# Fitting an antibody to a halobacterial Fido domain-containing protein

How does an antibody hold a surface that is both oily and acidic? This site on a Fido domain-containing protein from Halobacteria sets two phenylalanines in a glycine-flanked loop, with glutamates nearby. The rings favor burial, while the carboxylates need water or polar partners.

Target: MSGDIVYPSVGLVIDLHEQVVAEGDVTEPGVRSKNAVESALQYISEGFFGEVPETIHEKAVHLMRLLVAEHPFVDGNKRTALRTVVVFYMLNDYTFEYGDEVRALLHRFATTQADIDIETAVIYFRACTRRNR

Starting antibody Fv: VH: QVQLVQSGAEVKKPGSSVKVSCKASGGTFSSRYISWVRQAPGQGLEYLGEVAPSRNFANYNKKFKGRVTITADKSTSTAYMELSSLRSEDTAVYYCARNGELSKGDSGPFDYWGQGTMVTVSS VL: DVVMTQSPLSLPVTLGQPASISCRSSQSLSPSSSSRSLNWFQQRPGQSPRRLIYKISNLDSGVPDRFSGSGSGTDFTLKISRVEAEDVGVYYCMQTSPYTATFGQGTKLEIK

Predicted complex (target, then binder):
């Protein structure tokens, strides 16, 4: 299953960040750490230390978490992370139809480093996701 | 039988570089990270970094990021660790270790270890 | 960075008696679906390290069931229910976090 998943490239994530900057009226542009983007994508695809997120929903939650928590960009990390997850689902023939709860989750990823309830986030992502045809 | 066989002991001068090899056999190479850990004489263990052979992607302990380079060659099932700008404090036994892979029925870090390579840095 | 602190650093034990080694982390190692984990390794004299336990309590294949691991949060324990002569060596806990791993200082187990 994980071997069939299509992942965004580093370049795609950076392009999505540029779109976020262009759409915001006070969003400061800039890549703080390209390596943080690379490492997040590596973690969800191949893992680290013999552990890897297994389902697409687990991969999506960890992708959002790491792109928010590791601050790869000067500004717009939450919006970029959300957009990246939307594209990640789209690349795999899913539609991610999130509600207002996602903003609270993004805030928790931005401000909480330990004891994040990943399992609840995975349940939420699964409930917000439908397979396209 | 999984085996990790490392290159032989080395004696180096300060300021030079060392490159240690780790050849894997008896298991899958391309899908398993190879990690590097060192142990100074009479001291504990210290993580250096790891490489994913499938993409030759490496992740480093920030303490060593400017001096360590870790690579893999899938064609020979061999991982390499190169440490540059050597100091006397780098005198240690250097180990390679394999990580588990859930798709192969195992998990977690460092499930098999090489025999170690002594690197001595002295003038 | 997460600091791992082991106690005791030296552990003399009578053959056949239980042994217990404590490992404490400076930050919580989340117990669920987190990218953080706690593992235990044994290094016999003159040998490479050997993994005993991964993910707090999972015993590796070929490791005797007299070894067990437990704990959560910041406090973790390795137990040996009946120490045997072959158990002599240094025991290390190790945490993993997304991009690095940190070992404790080691606990030297020896027979009285």
């Amino acid at each position: 299953m994980s071997g069939d998943i299509v992942y965004p490239s580093v370049g795609l994530v950076i392009d999505l960040h540029e779109q976020v900057v262009a759409e915001g009226d006070v969003t400061e542009p800039g890549v703080r750490s390209k390596n943080a983007v690379e490492s997040a994508l590596q973690y969800i695809s191949e893992g680290f230390f013999g552990e890897v997120p297994e389902t697409i929903h687990e991969k999506a939650v960890h992708l959002m978490r790491l792109l928010v928590a590791e601050h790869p960009f000067v500004d717009g990390n939450k919006r970029t992370a959300l957009r990246t997850v939307v594209v990640f689902y789209m690349l795999n023939d899913y539609t991610f139809e999130y509600g207002d709860e996602v903003r609270a989750l993004l805030h928790r990823f931005a401000t909480t480093q330990a004891d994040i309830d990943i399992e609840t986030a995975v349940i939420y992502f699964r409930a917000c996701t439908r397979r396209n045809r | 039988q999984v085996q990790l066989v490392q290159s032989g002991a080395e004696v180096k001068k300060p300021g030079s570089s060392v490159k240690v090899s780790c050849k894997a056999s008896g298991g899958t190479f391309s899908s398993r990270y190879i990690s590097w850990v060192r142990q100074a004489p009479g001291q504990g263990l210290e993580y250096l970094g790891e490489v994913a052979p499938s993409r030759n992607f490496a992740n480093y302990n920030k303490k060593f990021k400017g001096r360590v380079t870790i690579t893999a060659d899938k064609s020979t099932s061999t991982a390499y660790m190169e440490l540059s700008s050597l100091r006397s404090e780098d005198t240690a036994v250097y180990y390679c270790a394999r990580n588990g892979e859930l798709s192969k029925g195992d998990s977690g870090p460092f499930d098999y270890w090489g025999q170690g390579t002594m690197v001595t840095v002295s003038s | 960075d997460v600091v791992m602190t082991q106690s005791p650093l030296s552990l003399p034990v009578t053959l056949g008696q239980p042994a217990s080694i404590s490992c404490r982390s400076s930050q919580s190692l989340s117990p669920s679906s987190s990218s953080r984990s706690l593992n235990w390794f044994q290094q016999r004299p003159g040998q490479s390290p050997r993994r005993l336990i991964y993910k707090i309590s999972n015993l590796d294949s070929g490791v005797p069931d007299r070894f067990s691991g437990s704990g959560s949060g910041t406090d973790f324990t390795l137990k040996i229910s009946r120490v045997e002569a072959e158990d002599v060596g240094v025991y290390y806990c190790m945490q993993t976090s997304p991009y690095t791993a940190t070992f404790g200082q080691g606990t030297k187990l020896e027979i009285k």

All structures and binding outcomes here are computer predictions, not measurements. H: and L: mark the antibody's heavy and light chains, each numbered sequentially, and unprefixed residues belong to the target. Each candidate is built on the baseline, the best design so far, and its swaps carry forward only if it becomes the new baseline.

## 1. H:Asn99Phe

H:Asn99, in CDR-H3, rests against Phe49. The modeled complex suggests that phenylalanine here loosens binding greatly. No reliable pose emerges, but a second ring plausibly crowds the space Phe49 needs.

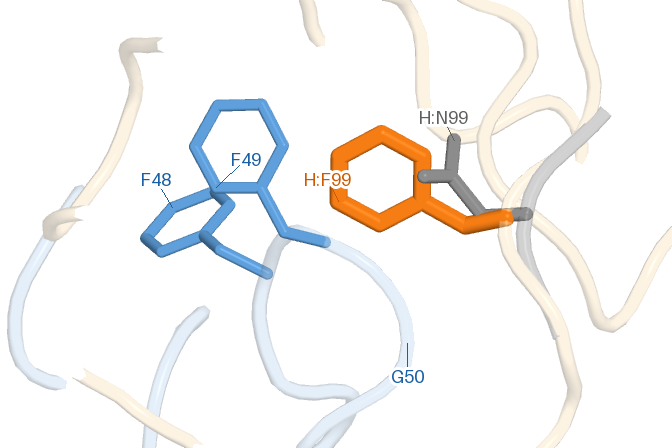
H:Asn99Phe overlaid on the earlier pose near Phe48, Phe49 and Gly50, with the old side chain gray, the new one orange and target residues blue. Throughout, dashed lines are the polar contacts of just the one model drawn; the discussion ignores those that don't recur across predictions.

## 2. H:Pro109Ala

H:Pro109, also in CDR-H3, lies against Phe49 too. Predicted binding strength is far lower than for the baseline. The variant cannot be placed confidently. In this background, proline's rigid ring may be needed to shape the loop.

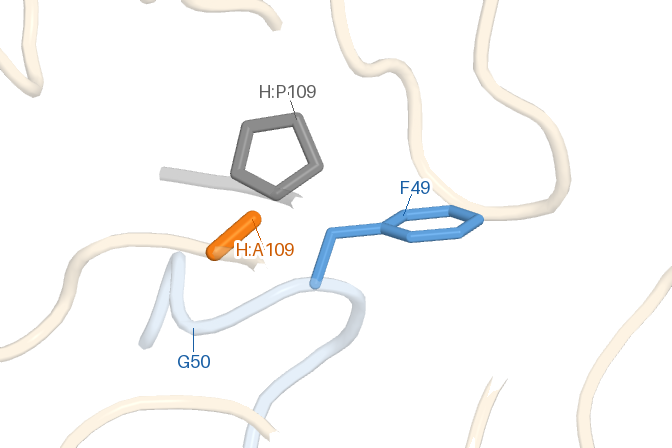
H:Pro109Ala beside Phe49 and Gly50.

## 3. L:Pro31Leu

L:Pro31, in CDR-L1, makes no lasting target contact. Leucine yields a binder expected to grip about as firmly as the baseline. It also finds no steady partner, which probably explains the indifference.

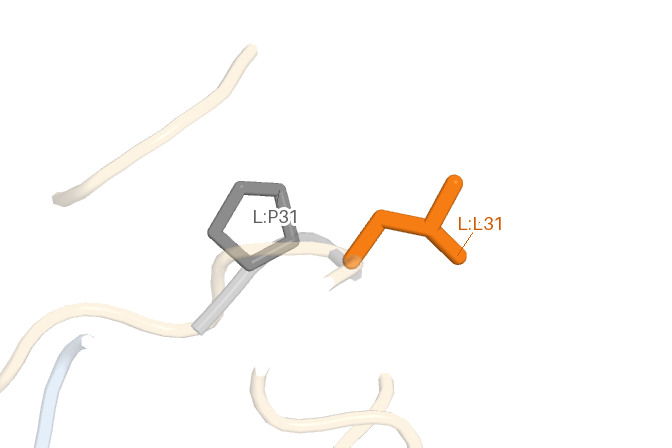
L:Pro31Leu, with no target residue close enough to draw.

## 4. H:Ser54Lys + H:Arg55Asn + L:Pro31Leu

In CDR-H2, H:Ser54 hydrogen-bonds to Glu46 and H:Arg55 forms a salt bridge with it, while L:Pro31 is unengaged. Together, these swaps boost predicted binding and become the baseline.

H:Lys54 takes over the salt bridge, and H:Asn55 hydrogen-bonds to Gln42. L:Leu31 still lacks a partner and was neutral alone, so the likely gain lies in the heavy-chain pair serving separate helix residues.

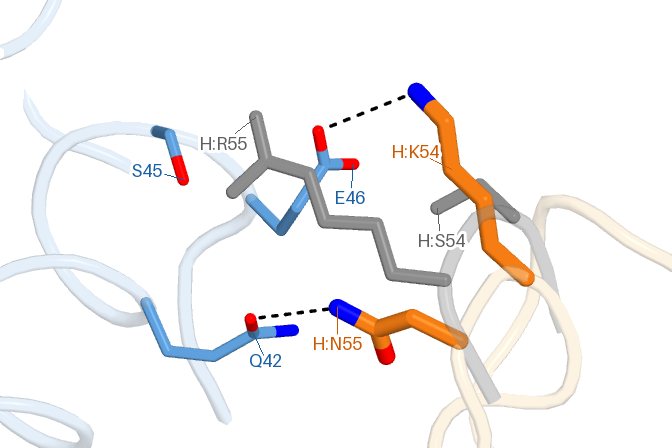
H:Ser54Lys and H:Arg55Asn near Gln42, Ser45 and Glu46.

## 5. H:Pro109Ala + L:Ser34Gly + L:Arg36Asn

H:Pro109 meets Phe49. In CDR-L1, L:Ser34 hydrogen-bonds to His62 and L:Arg36 has no steady partner. The model suggests much looser binding.

H:Ala109 still meets Phe49 and L:Ser33 gains Ile118, but L:Gly34 loses the His62 bond and only grazes Tyr43 and Glu51. Removing proline and adding glycine may leave both loops too flexible.

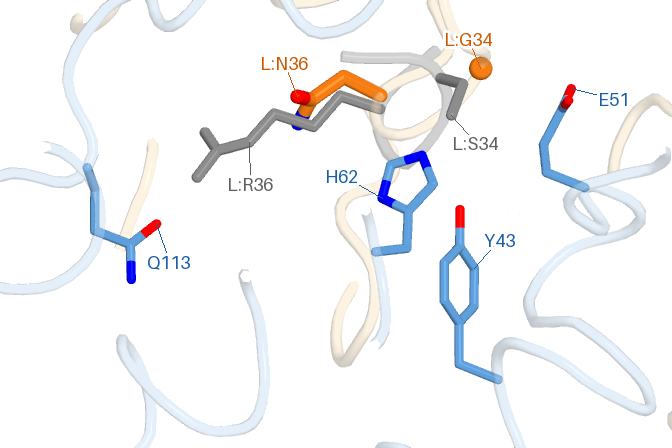
L:Ser34Gly and L:Arg36Asn with Tyr43, Glu51 and His62.

## 6. H:Phe57Thr + L:Arg36Tyr + L:Pro98Tyr

H:Phe57, in CDR-H2, spans Glu38, Ser39, Gln42 and Phe48. L:Arg36 is unengaged, and L:Pro98 in CDR-L3 brushes Phe48, Phe49 and Arg65. Computed binding strength falls far below the baseline's.

There is no trustworthy pose to inspect. Threonine probably cannot replace the ring's broad coverage, although either tyrosine could also interfere.

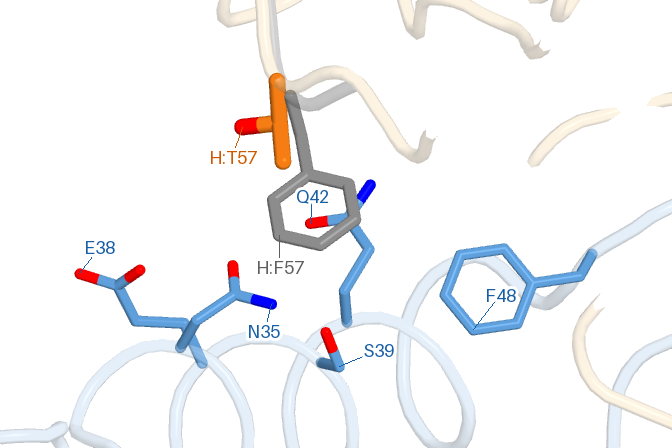
H:Phe57Thr overlaid on the earlier pose near Glu38, Ser39, Gln42 and Phe48.

## 7. H:Phe57Ser + H:Pro109Glu + L:Ser33Asn

H:Phe57 covers the helix and Phe48, H:Pro109 meets Phe49, and L:Ser33 skims Ile116 and Ile118. The resulting binder is predicted to grip far less firmly.

Again the model settles on no dependable arrangement. Losing aromatic packing and putting a charge beside Phe49 are both plausible costs, which this candidate cannot separate.

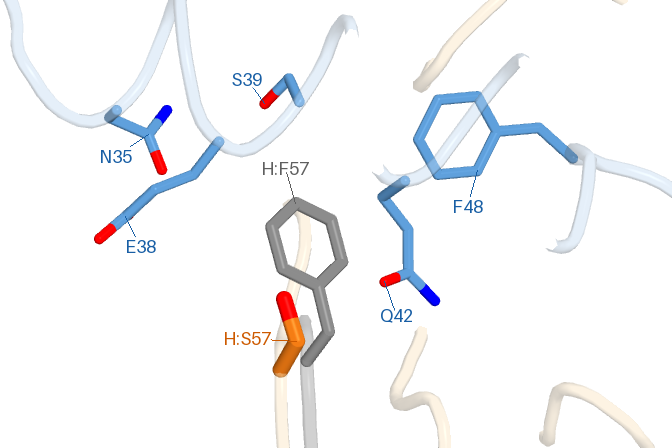
H:Phe57Ser overlaid on the earlier pose near Glu38, Ser39, Gln42 and Phe48.

## 8. H:Arg32His + H:Ala52Leu + H:Asn99Ser

H:Arg32 in CDR-H1 has no stable contact, H:Ala52 in CDR-H2 hardly reaches Gln42, and H:Asn99 rests on Phe49. In this binder, the swaps boost modeled binding, giving a new baseline.

H:Leu52 lies against Glu46, H:Ser99 keeps Phe49, and H:His32 stays unengaged. H:Glu50 gains a hydrogen bond to the Phe49 backbone, and H:Lys54 adds packing against Glu46. Glu51 trades its bond to H:Ser107 and salt bridge with L:Lys55 for a bond to L:Ser37. Leucine may fill a gap while the smaller serine lets Phe49 settle, but neither is tested alone.

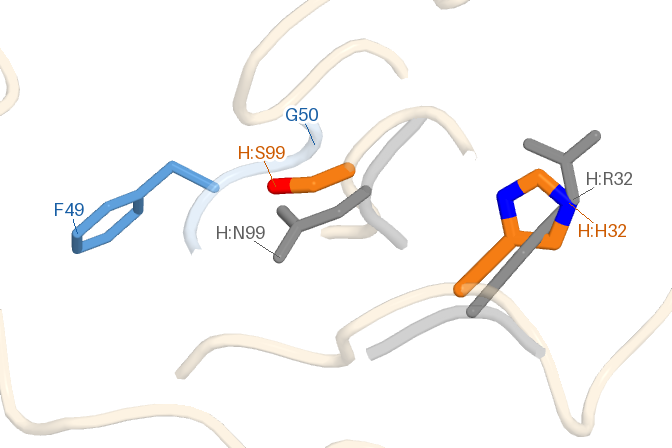
H:Asn99Ser and H:Arg32His with Phe49 and Gly50.

## 9. H:Glu50Trp + L:Ser37Phe + L:Thr96His

H:Glu50 in CDR-H2 holds Phe49 through packing and a bond to its backbone. L:Ser37 bonds to Glu51, and L:Thr96 in CDR-L3 touches Phe49. Modeling suggests that this set loosens binding severely.

No convincing complex results. All three replacements are larger, so they probably overfill the space that receives the target loop.

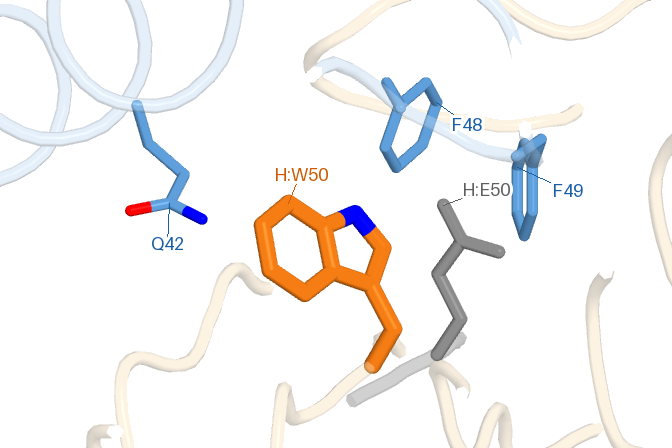
H:Glu50Trp near Gln42, Phe48 and Phe49.

## 10. H:Asp106Ser + L:Ser33Arg + L:Ser34Arg

H:Asp106 in CDR-H3 is unengaged, L:Ser33 rests on Ile118, and L:Ser34 grazes Tyr43, Glu51 and His62. Predicted binding strength seems level with the baseline.

Yet both arginines form salt bridges with Glu54. L:Arg34 also bonds to Tyr43 and the Val52 backbone, and H:Ser106 to the Gly50 backbone. The cost of ordering and desolvating long charged side chains may cancel these gains.

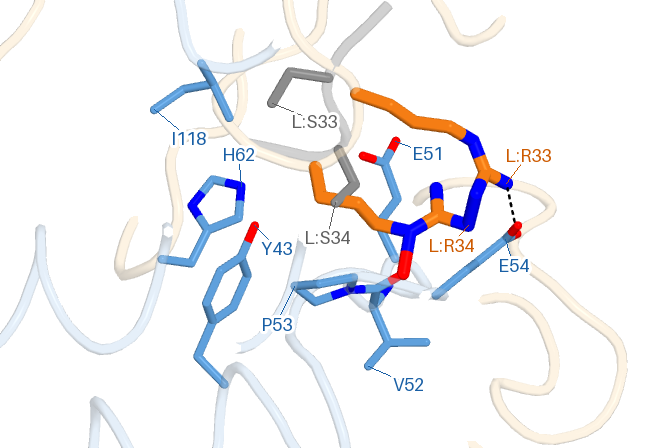
L:Ser33Arg and L:Ser34Arg with Tyr43, Val52, Glu54 and Ile118.

## 11. L:Lys55His + L:Pro98Trp + L:Thr100Val

L:Lys55 in CDR-L2 lies along Glu51, L:Pro98 now sits against Tyr43 and Leu66, and L:Thr100 brushes Phe49. These swaps yield a binder expected to grip less firmly.

L:Trp98 keeps Leu66 but exchanges Tyr43 for Arg65, and L:Val100 remains marginal. L:His55 scarcely reaches Glu51, which also loses its bond to L:Ser37. Poorer support for that carboxylate may contribute.

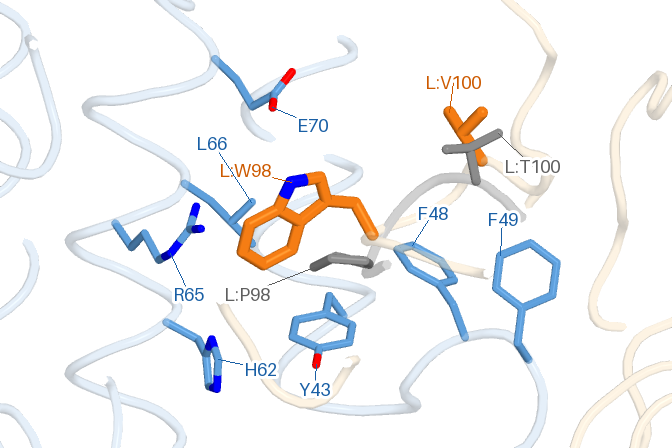
L:Pro98Trp and L:Thr100Val with Tyr43, Phe49, Arg65 and Leu66.

## 12. L:Ser32His

L:Ser32, in CDR-L1, touches Glu119. Histidine does not appreciably alter predicted binding. It keeps that contact without adding a salt bridge, consistent with histidine being mostly uncharged at neutral pH.

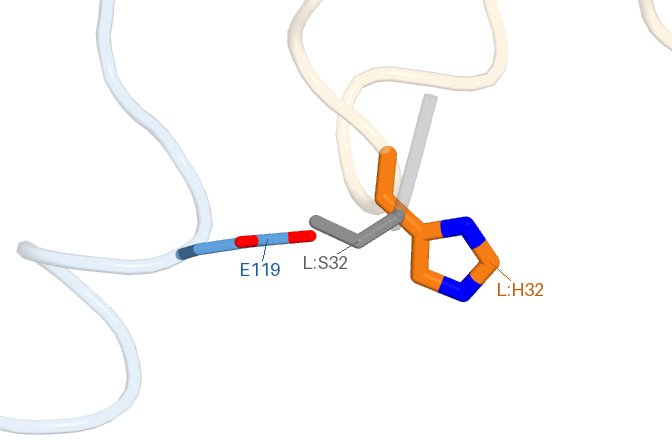
L:Ser32His beside Glu119.

## 13. H:Leu52Asn + H:Lys104His + L:Gln27Pro

H:Leu52 leans on Glu46, while H:Lys104 in CDR-H3 and L:Gln27 in CDR-L1 lack steady partners. The modeled complex suggests looser binding.

H:Asn52 only skims Gln42 and Glu46, H:His104 grazes Val52, and L:Pro27 stays unengaged. H:Ser103 gains hydrogen bonds to Glu46, but H:Lys54 loses its packing there, as does H:Ser99 against Phe49. The new polar bonds apparently fail to repay the lost fit.

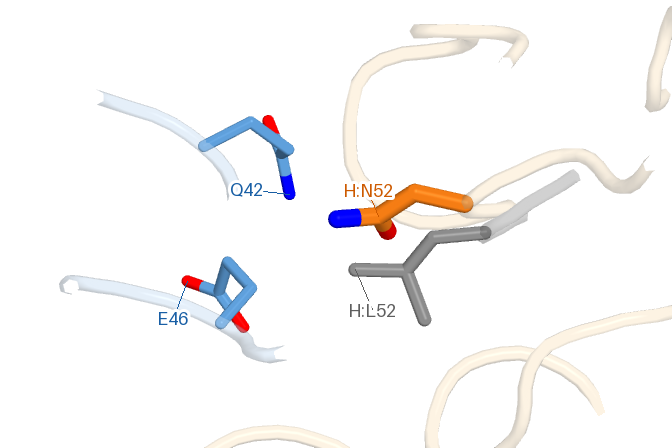
H:Leu52Asn near Gln42 and Glu46.

## 14. H:Tyr33Gln

H:Tyr33, in CDR-H1, hydrogen-bonds to Gln42 and the Gly47 backbone while covering Gly47 and Phe48. Computed binding strength is higher with glutamine, and this candidate becomes the baseline.

H:Gln33 gives up Gln42 but bonds to the backbones of both Gly47 and Gly50. It retains Phe48, which H:Glu50 now touches too. This lone swap earns the credit, probably because its slimmer amide secures the loop on both sides of the phenylalanines.

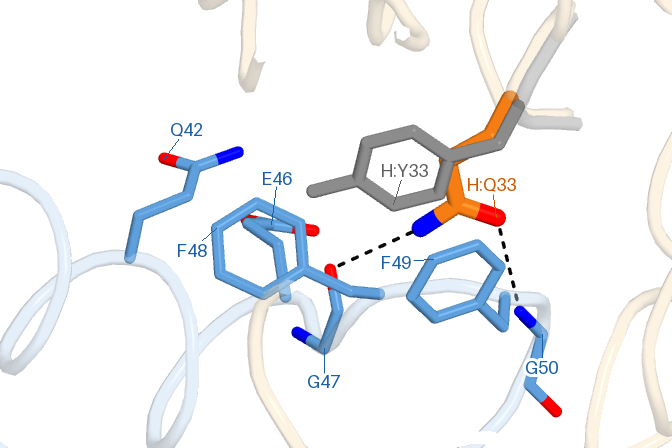
H:Tyr33Gln with Gln42, Gly47, Phe48 and Gly50.

## 15. H:Lys54Ser + H:Leu102Lys + H:Ser107Gly

H:Lys54 pairs with Glu46. In CDR-H3, H:Leu102 covers Gly50, Glu51 and Val52, and H:Ser107 brushes Gly50. The variant is predicted to grip about as firmly as the baseline.

H:Ser54 lets go, H:Lys102 takes over the Glu46 salt bridge, and H:Gly107 stays marginal. The positive charge can apparently come from either loop.

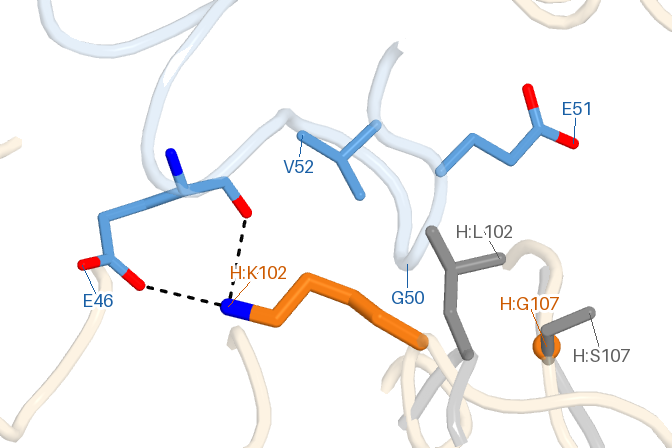
H:Leu102Lys and H:Ser107Gly with Glu46, Gly50, Glu51 and Val52.

## 16. L:Ser37Ala + L:Ser97Asn + L:Thr100Val

L:Ser37 hydrogen-bonds to Glu51, while L:Ser97 and L:Thr100 in CDR-L3 just reach Phe49. These swaps leave modeled binding essentially unaltered.

Alanine loses the bond, and the other two remain peripheral. That bond seems dispensable, perhaps because water can replace it.

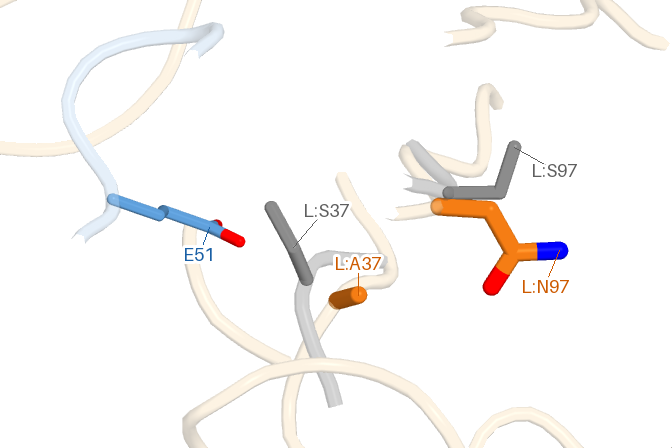
L:Ser37Ala and L:Ser97Asn with Glu51.

## 17. H:Thr28Ser + H:Asn56Gly + H:Pro109Ala

H:Thr28 in CDR-H1 and H:Asn56 in CDR-H2 have no lasting contacts, and H:Pro109 lies against Phe49. The model suggests little change in binding.

The first two positions stay unengaged. H:Ala109 keeps Phe49 and adds a backbone-to-backbone hydrogen bond with it, while the L:Ser33 backbone bonds to His62 and L:Ser35 meets Tyr43. Alanine was very costly in candidate 2, so the intervening or accompanying swaps may make proline's rigidity less necessary.

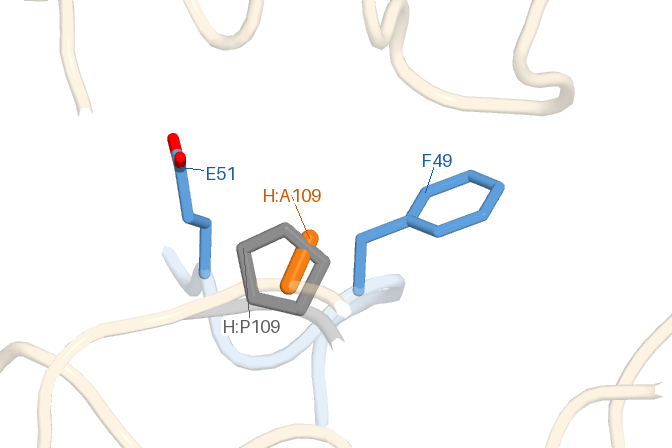
H:Pro109Ala beside Phe49 and Glu51.

## What this target wants

The best design is candidate 14, predicted to bind far better than the start. It carries H:Arg32His + H:Tyr33Gln + H:Ala52Leu + H:Ser54Lys + H:Arg55Asn + H:Asn99Ser + L:Pro31Leu.

Final sequence: VH: QVQLVQSGAEVKKPGSSVKVSCKASGGTFSSHQISWVRQAPGQGLEYLGEVLPKNNFANYNKKFKGRVTITADKSTSTAYMELSSLRSEDTAVYYCARSGELSKGDSGPFDYWGQGTMVTVSS VL: DVVMTQSPLSLPVTLGQPASISCRSSQSLSLSSSSRSLNWFQQRPGQSPRRLIYKISNLDSGVPDRFSGSGSGTDFTLKISRVEAEDVGVYYCMQTSPYTATFGQGTKLEIK

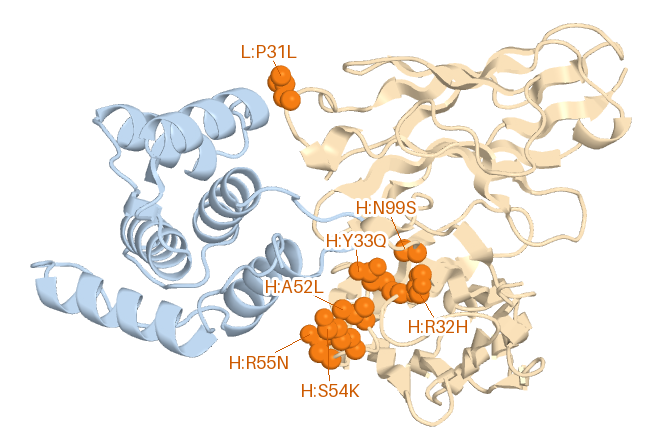
The final complex, with the target pale blue, the binder pale orange and side chains that differ from the start as orange spheres.

The predictions favor a snug, uncrowded pocket for Phe49. Aromatic H:Tyr47 and H:Phe110 line it, along with H:Glu50 and the compact H:Ser99, H:Pro109, L:Thr96 and L:Ala101. They also favor rings at H:Phe57 and L:Tyr99 spanning Phe48 and the adjacent helix, and an amide at H:Gln33 to bond with the loop backbone.

Around this core, the preferred design gives Glu46 a nonpolar neighbor in H:Leu52 and a nearby lysine, and gives Gln42 a polar partner in H:Asn55. L:Pro98 covers Tyr43 and Leu66. L:Leu31 ends up contacting Asp115 and Ile118, though its benefit is unproven.

The predictions argue against adding bulk around Phe49 and, less directly, against shrinking H:Phe57 or making H:Leu52 polar. Proline remains the safer choice at heavy-chain position 109, and extra salt bridges at the rim bring no evident gain.